Student: The target is the bacterial toxin YoeB: MAEKVSKIHYTSHYLKGYAKLPKRIQGKQDKKEQWFRANPFDIRLETHNLQGNLKGFYAYSITRTHRALFRFITPNEVIFYDIGTHSVYK

The starting binder is this nanobody: QVQLVESGGGLVQAGGSLRLSCAASGATVSKLVNTWFRQAPGKEREFVAAVFPDGGGTTYLPSVKGRFTISRDNAKNTVYLQMSSLKPEDTAVYYCGGFIQLGGSSPRFKYYWGQGTQVTVSS

With each chain numbered sequentially, not by an antibody scheme, how do they fit together?

Tutor: All structures and outcomes here are computed predictions, with nothing measured in a laboratory. The nanobody gathers around the target's stretch from Arg71 to Pro75, a strand running into a loop. Val33 and Thr35 in CDR1, Phe52 in CDR2 and framework Phe47 surround target Ile73. From CDR3, Phe99, Phe109 and Tyr111 cover target Phe72 through Pro75, while Gln101 and Pro107 reach target Tyr58.

Student: What does the binder substitution Phe52Met do?

Tutor: It gives a large predicted loss. The CDR2 ring lies against target Arg71, Ile73 and Ile79, and with methionine the binder has no reliable placement. A flexible chain probably cannot replace that broad, flat surface.

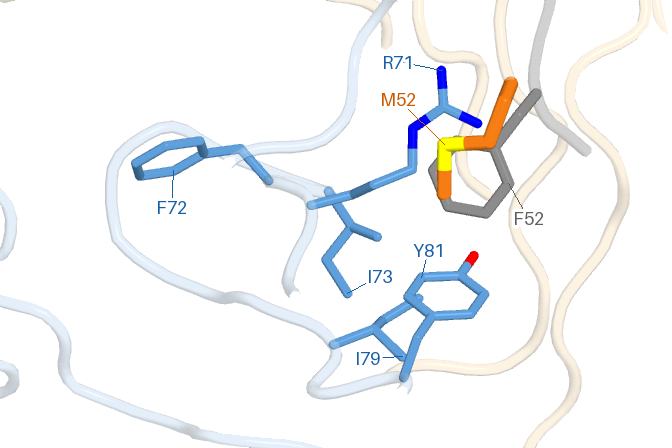
Phe52Met, with the old side chain in gray, the new one in orange and target residues, including Arg71, Ile73 and Ile79, in blue. Dashes in these pictures mark polar contacts in a single prediction; the discussion ignores those that don't recur across predictions.

Student: What about Phe109Ile in CDR3?

Tutor: It comes out level in silico, so the baseline, our best design so far, stays. Isoleucine meets target Phe72 and Pro75 just as phenylalanine does, suggesting that this hydrophobic patch does not require an aromatic partner.

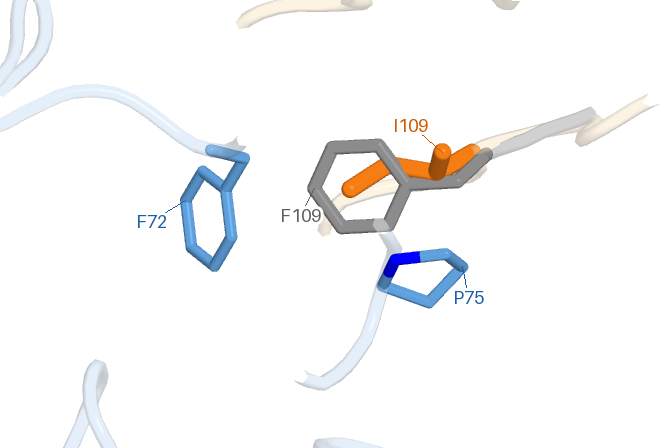
Phe109Ile beside target Phe72 and Pro75.

Student: How does Phe52Gln fare?

Tutor: It underperforms in silico. The ring's contacts with target Arg71, Ile73 and Ile79 give way to an uncertain pose. A polar amide is plausibly a poor cover for two isoleucines.

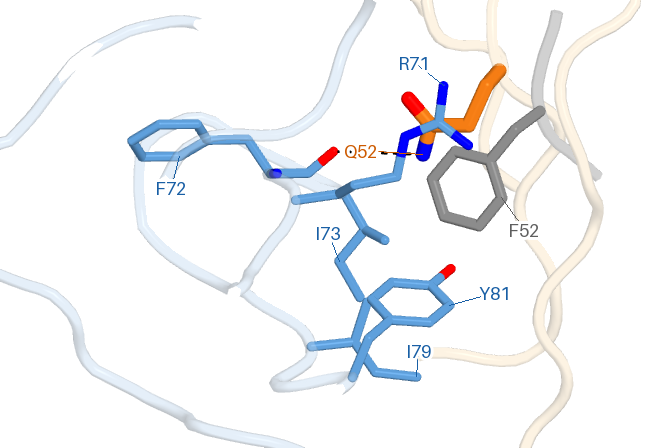
Phe52Gln with target Arg71, Ile73 and Ile79.

Student: And Phe52Tyr together with Phe109Trp?

Tutor: The prediction hardly moves, and neither is kept. Tyr52 stays against target Arg71 and hydrogen-bonds to the backbone of Phe72, but leaves both isoleucines. Trp109 still covers target Phe72 and Pro75. Elsewhere, the binder's Gly56 backbone gains a hydrogen bond to target Arg71, while binder Gln101 stops packing against target Tyr58. These changes may cancel out.

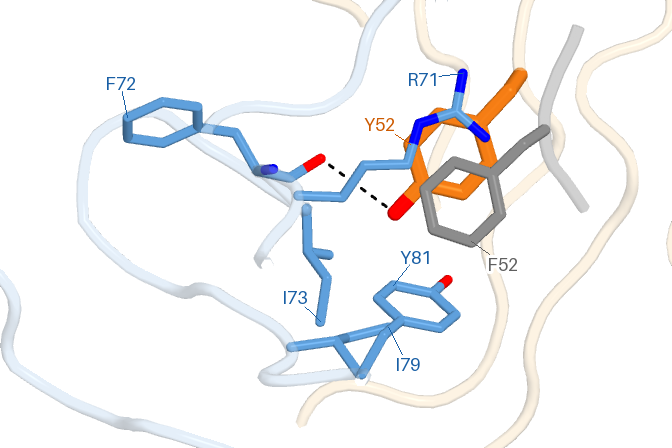
Phe52Tyr among target Arg71, Phe72, Ile73 and Ile79.

Student: What happens with Thr35Met in CDR1?

Tutor: That is expected to hurt. Threonine rests against target Ile73, whereas the methionine variant cannot be placed with confidence. With several binder residues already around that isoleucine, there may be no room for a longer chain.

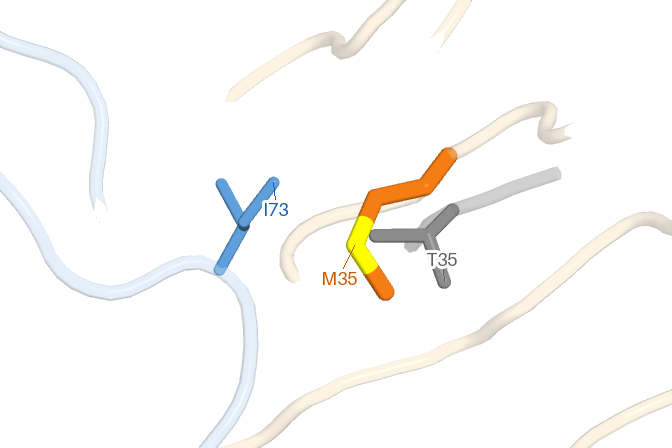
Thr35Met next to target Ile73.

Student: What about Asp54Tyr in CDR2 with Phe109Met?

Tutor: This variant outperforms the baseline in silico and replaces it. Asp54 only grazes target Lys55, and Tyr54 has no consistent partner here. Met109 keeps the contacts with target Phe72 and Pro75, where its pliable, nonpolar chain may fit well. Binder Gly56 gains a backbone hydrogen bond to target Arg71, while binder Phe52 loses target Ile79. Neither substitution can take the credit alone.

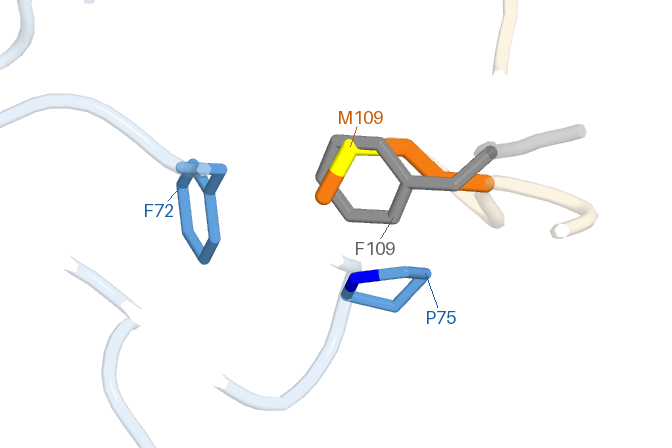
Phe109Met beside target Phe72 and Pro75.

Student: How do Phe99Leu and Tyr111Phe do together in CDR3?

Tutor: They bring a predicted gain, and both carry forward. In the baseline, Phe99 touches target Phe72, Ile73 and Thr74; leucine reaches Pro75 as well. Phe111 holds target Thr74 and Pro75 without tyrosine's hydroxyl. Binder Val33 also regains contact with target Ile73, and the binder's Gly104 backbone forms a hydrogen bond to target Tyr58. Together, the smaller side chains may let the loop settle more snugly.

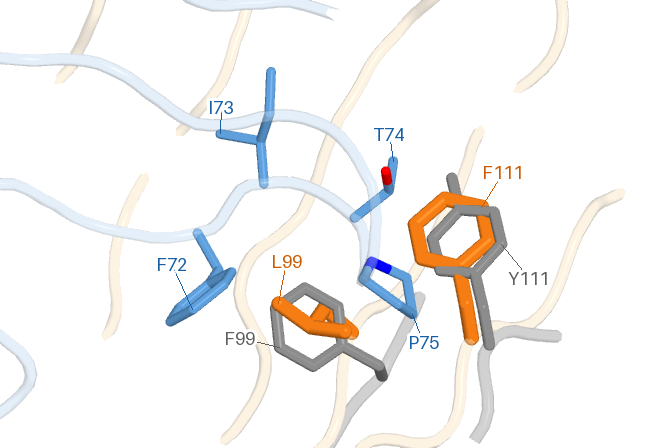
Phe99Leu and Tyr111Phe along target Phe72, Ile73, Thr74 and Pro75.

Student: What does Phe111Pro do from there?

Tutor: It produces a predicted loss. Phenylalanine spans target Thr74 and Pro75, but proline reaches only Pro75. Binder Trp113 picks up Thr74, apparently without making up the difference. Proline offers less surface and may also distort the backbone.

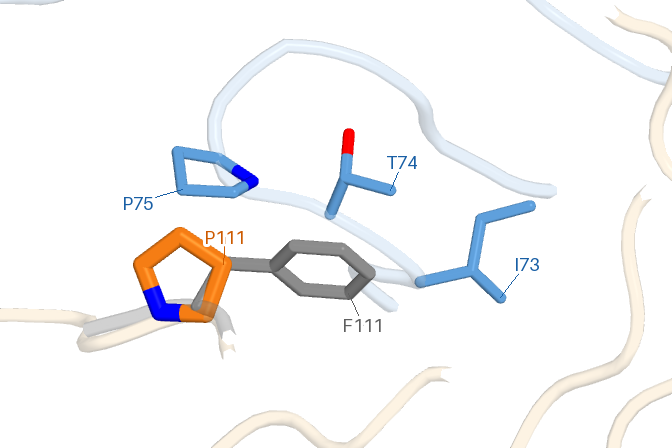
Phe111Pro near target Ile73, Thr74 and Pro75.

Student: And Tyr54Asp with Arg108Asn in CDR3?

Tutor: The result is a predicted tie, so the baseline stands. Tyr54 lies against target Lys55 in this baseline, and aspartate merely brushes it. Arg108 has no regular partner, while asparagine skims target Met1. The hydrogen bond from binder Gly104 to target Tyr58 disappears. This hints that Tyr54 is dispensable, though the second substitution clouds the comparison.

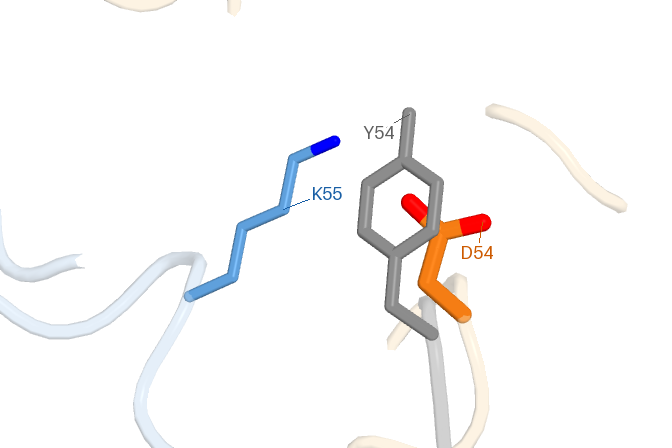
Tyr54Asp beside target Lys55.

Student: How about Leu99Val?

Tutor: It underperforms badly in silico. Leucine stretches across target Phe72 through Pro75, and with valine no convincing complex emerges. Valine is shorter and branches next to the backbone, so it probably lacks the reach and shape this spot needs.

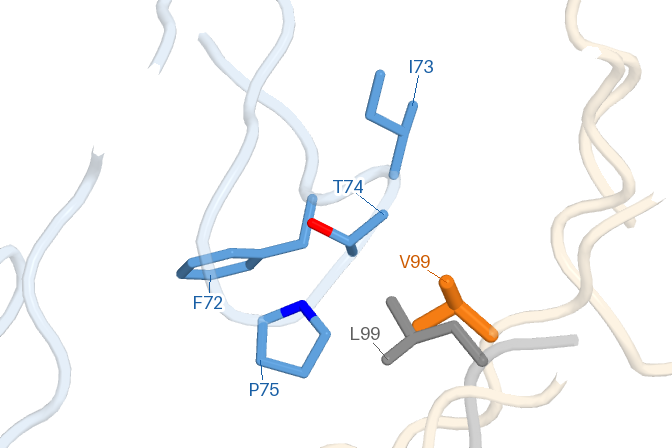
Leu99Val with the target stretch from Phe72 to Pro75.

Student: What about Leu99Ile with Gly104Ala, both in CDR3?

Tutor: The pair is expected to hurt a great deal. Isoleucine keeps target Phe72 and Thr74 but misses Ile73 and Pro75, and binder Met109 loses Pro75 too. Ala104 trades glycine's backbone hydrogen bond to target Tyr58 for faint contact with His48 and Asn49. Isoleucine's valine-like branching may be responsible, but so may the added methyl at 104.

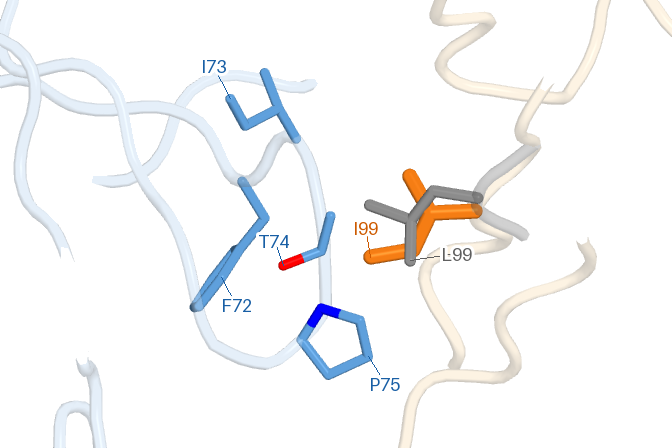
Leu99Ile alongside target Phe72, Ile73, Thr74 and Pro75.

Student: What does Gly56Asp do in CDR2?

Tutor: It is a predicted loss. Glycine sits just within reach of target Arg71, yet aspartate makes no lasting target contact, despite its complementary charge. The loop may depend on glycine's small size or backbone freedom.

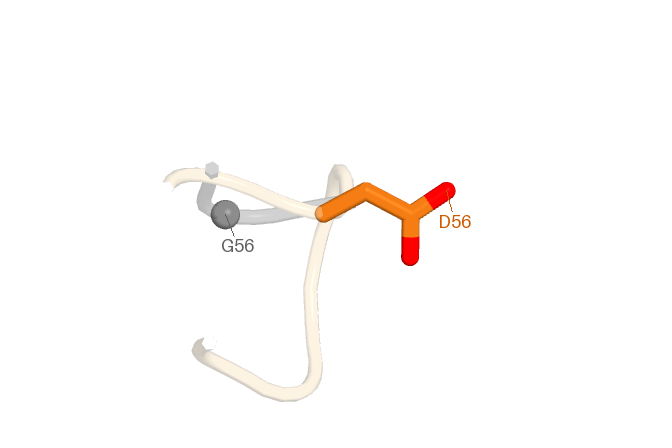
Gly56Asp, with the old binder laid onto the new pose and no target residue close enough to be drawn.

Student: And Gly56Lys with Ser105Thr in CDR3?

Tutor: This variant underperforms in silico. Lys56 only grazes target Asn53 and Arg71. Ser105 lightly touches target Phe41, Thr47, His48, Asn49 and Tyr58, whereas threonine holds none of them, and binder Gly104 loses its hydrogen bond to Tyr58. That fits a preference for glycine at 56, although either substitution could be the cause.

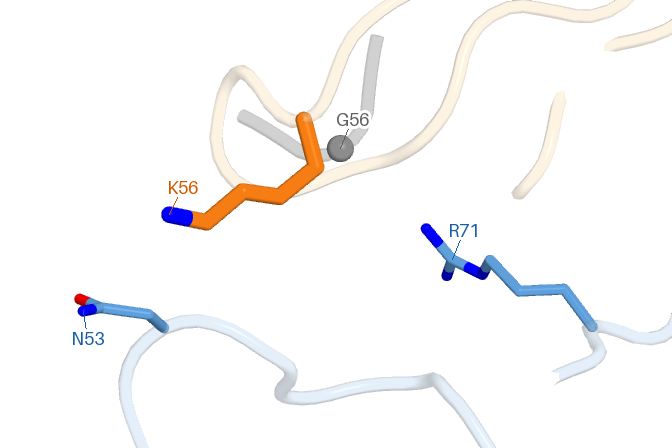
Gly56Lys near target Asn53 and Arg71.

Student: How does Pro107Gly fare in CDR3?

Tutor: It is expected to help, and it joins the baseline. Proline rests against target Phe41 and Tyr58, while glycine scarcely reaches Phe41. Binder Thr59 also loses its hydrogen bond to target Tyr81. The contacts therefore do not explain the gain; perhaps a freer backbone relieves strain in the loop.

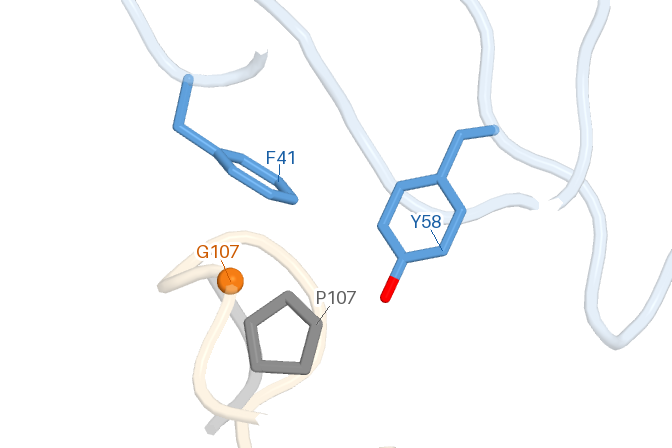
Pro107Gly beside target Phe41 and Tyr58.

Student: What about Leu99Trp with Gly104Gln?

Tutor: The predicted loss is large. In the baseline, Leu99 covers target Phe72 through Pro75 and Gly104 hydrogen-bonds to target Tyr58, but this variant finds no dependable pose. Tryptophan may be too bulky, though its effect cannot be separated from glutamine's.

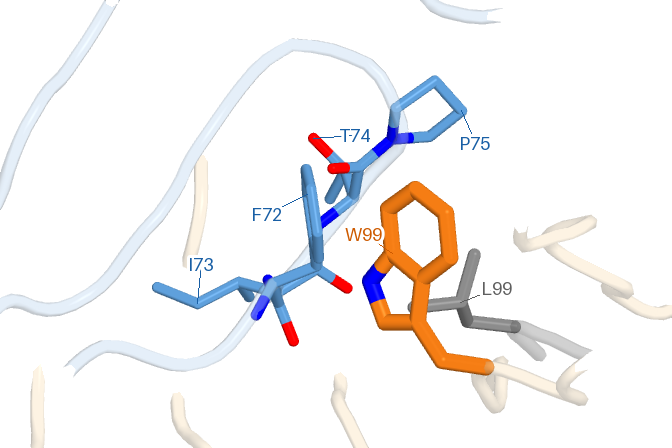
Leu99Trp with target Phe72 through Pro75.

Student: What happens with Gly57Asp in CDR2?

Tutor: It is about neutral in silico and is not kept. Glycine has no stable target contact, and aspartate forms a salt bridge with target Arg71. However, binder Gly56 loses its backbone hydrogen bond to that arginine, so one polar interaction seems simply to replace another.

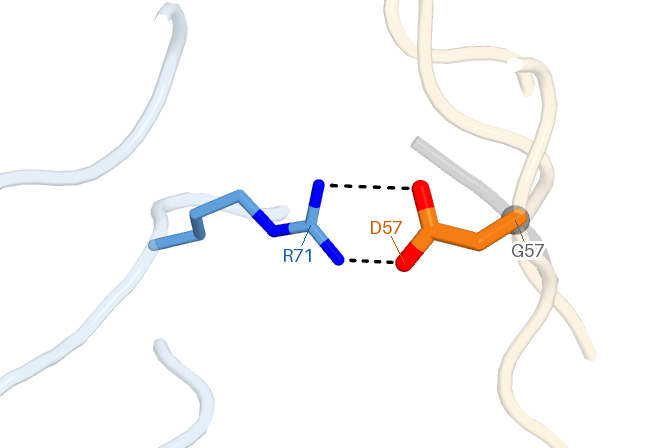
Gly57Asp next to target Arg71.

Student: And Gly57Asp combined with Gly104Pro?

Tutor: No real change is predicted, so the baseline holds. Asp57 makes the same exchange at target Arg71. Pro104 preserves the backbone hydrogen bond to target Tyr58 and adds packing against Asn49, while binder Thr59 regains its bond to target Tyr81. Proline appears tolerated, but extra contacts need not add up to a gain.

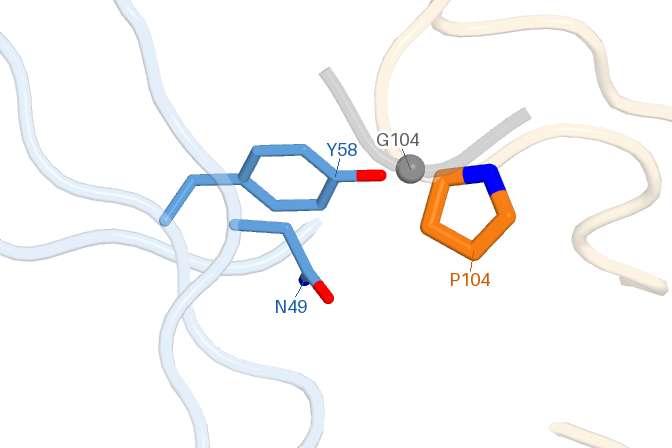
Gly104Pro with target Asn49 and Tyr58.

Student: What about Gly57Asp with Ser105Gly?

Tutor: It roughly matches the baseline in silico, and neither is adopted. The salt bridge to target Arg71 again displaces binder Gly56's hydrogen bond. Serine skims target Phe41, Thr47, His48 and Asn49, and glycine only Phe41 and Asn49, so the serine side chain probably contributes little.

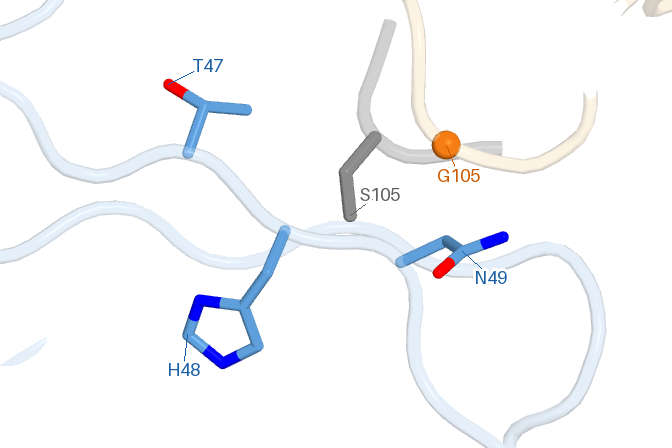
Ser105Gly near target Thr47, His48 and Asn49.

Student: How does Lys31Ile in CDR1 do with Phe52Asn?

Tutor: The variant underperforms by a wide margin in silico. Lys31 has no persistent target partner, while Phe52 covers target Arg71, Ile73 and Ile79; with both replaced, the binder's placement is uncertain. Losing the ring is the likelier cause, given the methionine and glutamine variants, but Ile31 may contribute.

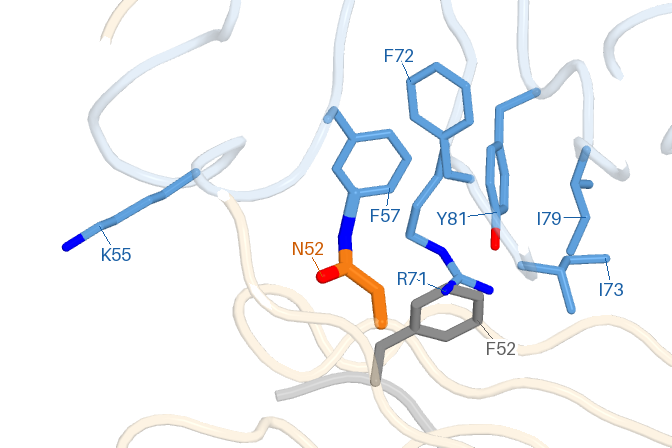
Phe52Asn among target residues including Arg71, Ile73 and Ile79.

Student: Which design comes out best overall?

Tutor: The one carrying Asp54Tyr, Phe99Leu, Pro107Gly, Phe109Met and Tyr111Phe. It far outperforms the starting design in silico and has a confidently predicted interface.

Its sequence is: QVQLVESGGGLVQAGGSLRLSCAASGATVSKLVNTWFRQAPGKEREFVAAVFPYGGGTTYLPSVKGRFTISRDNAKNTVYLQMSSLKPEDTAVYYCGGLIQLGGSSGRMKFYWGQGTQVTVSS

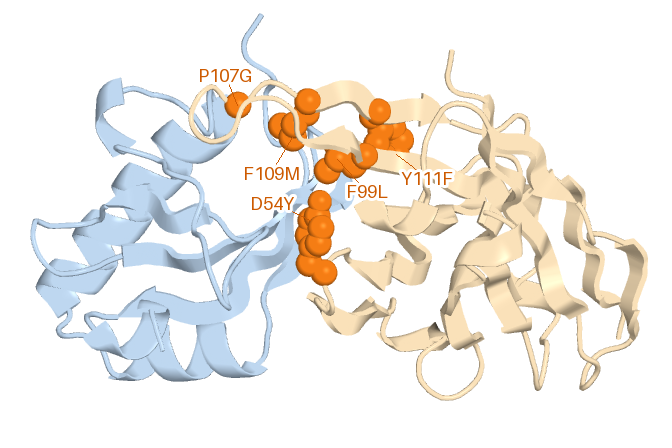
The whole final complex, with the target in pale blue, the binder in pale orange and the side chains that differ from the start as orange spheres.

Student: So what does this target want from a binder?

Tutor: The predictions favor a closely fitted, largely hydrophobic cover over target Arg71 through Pro75. On the binder, that means an aromatic ring at 52 and leucine at 99, paired with phenylalanine at 111. Position 109 accepts several nonpolar shapes, with methionine in the best design. Binder Val33, Thr35 and Phe47 enclose target Ile73, and framework Phe37 meets target Thr74 and Glu77.

Around that core, they favor glycine at binder positions 56 and 107, with backbone hydrogen bonds from Gly56 to target Arg71 and from Gly104 to target Tyr58. A salt bridge from binder position 57 brings no expected advantage. They argue against nonaromatic residues at 52, methionine at 35, proline at 111, valine at 99 and aspartate at 56. Isoleucine or tryptophan at 99 and lysine at 56 also look unfavorable, though each appears only alongside another substitution.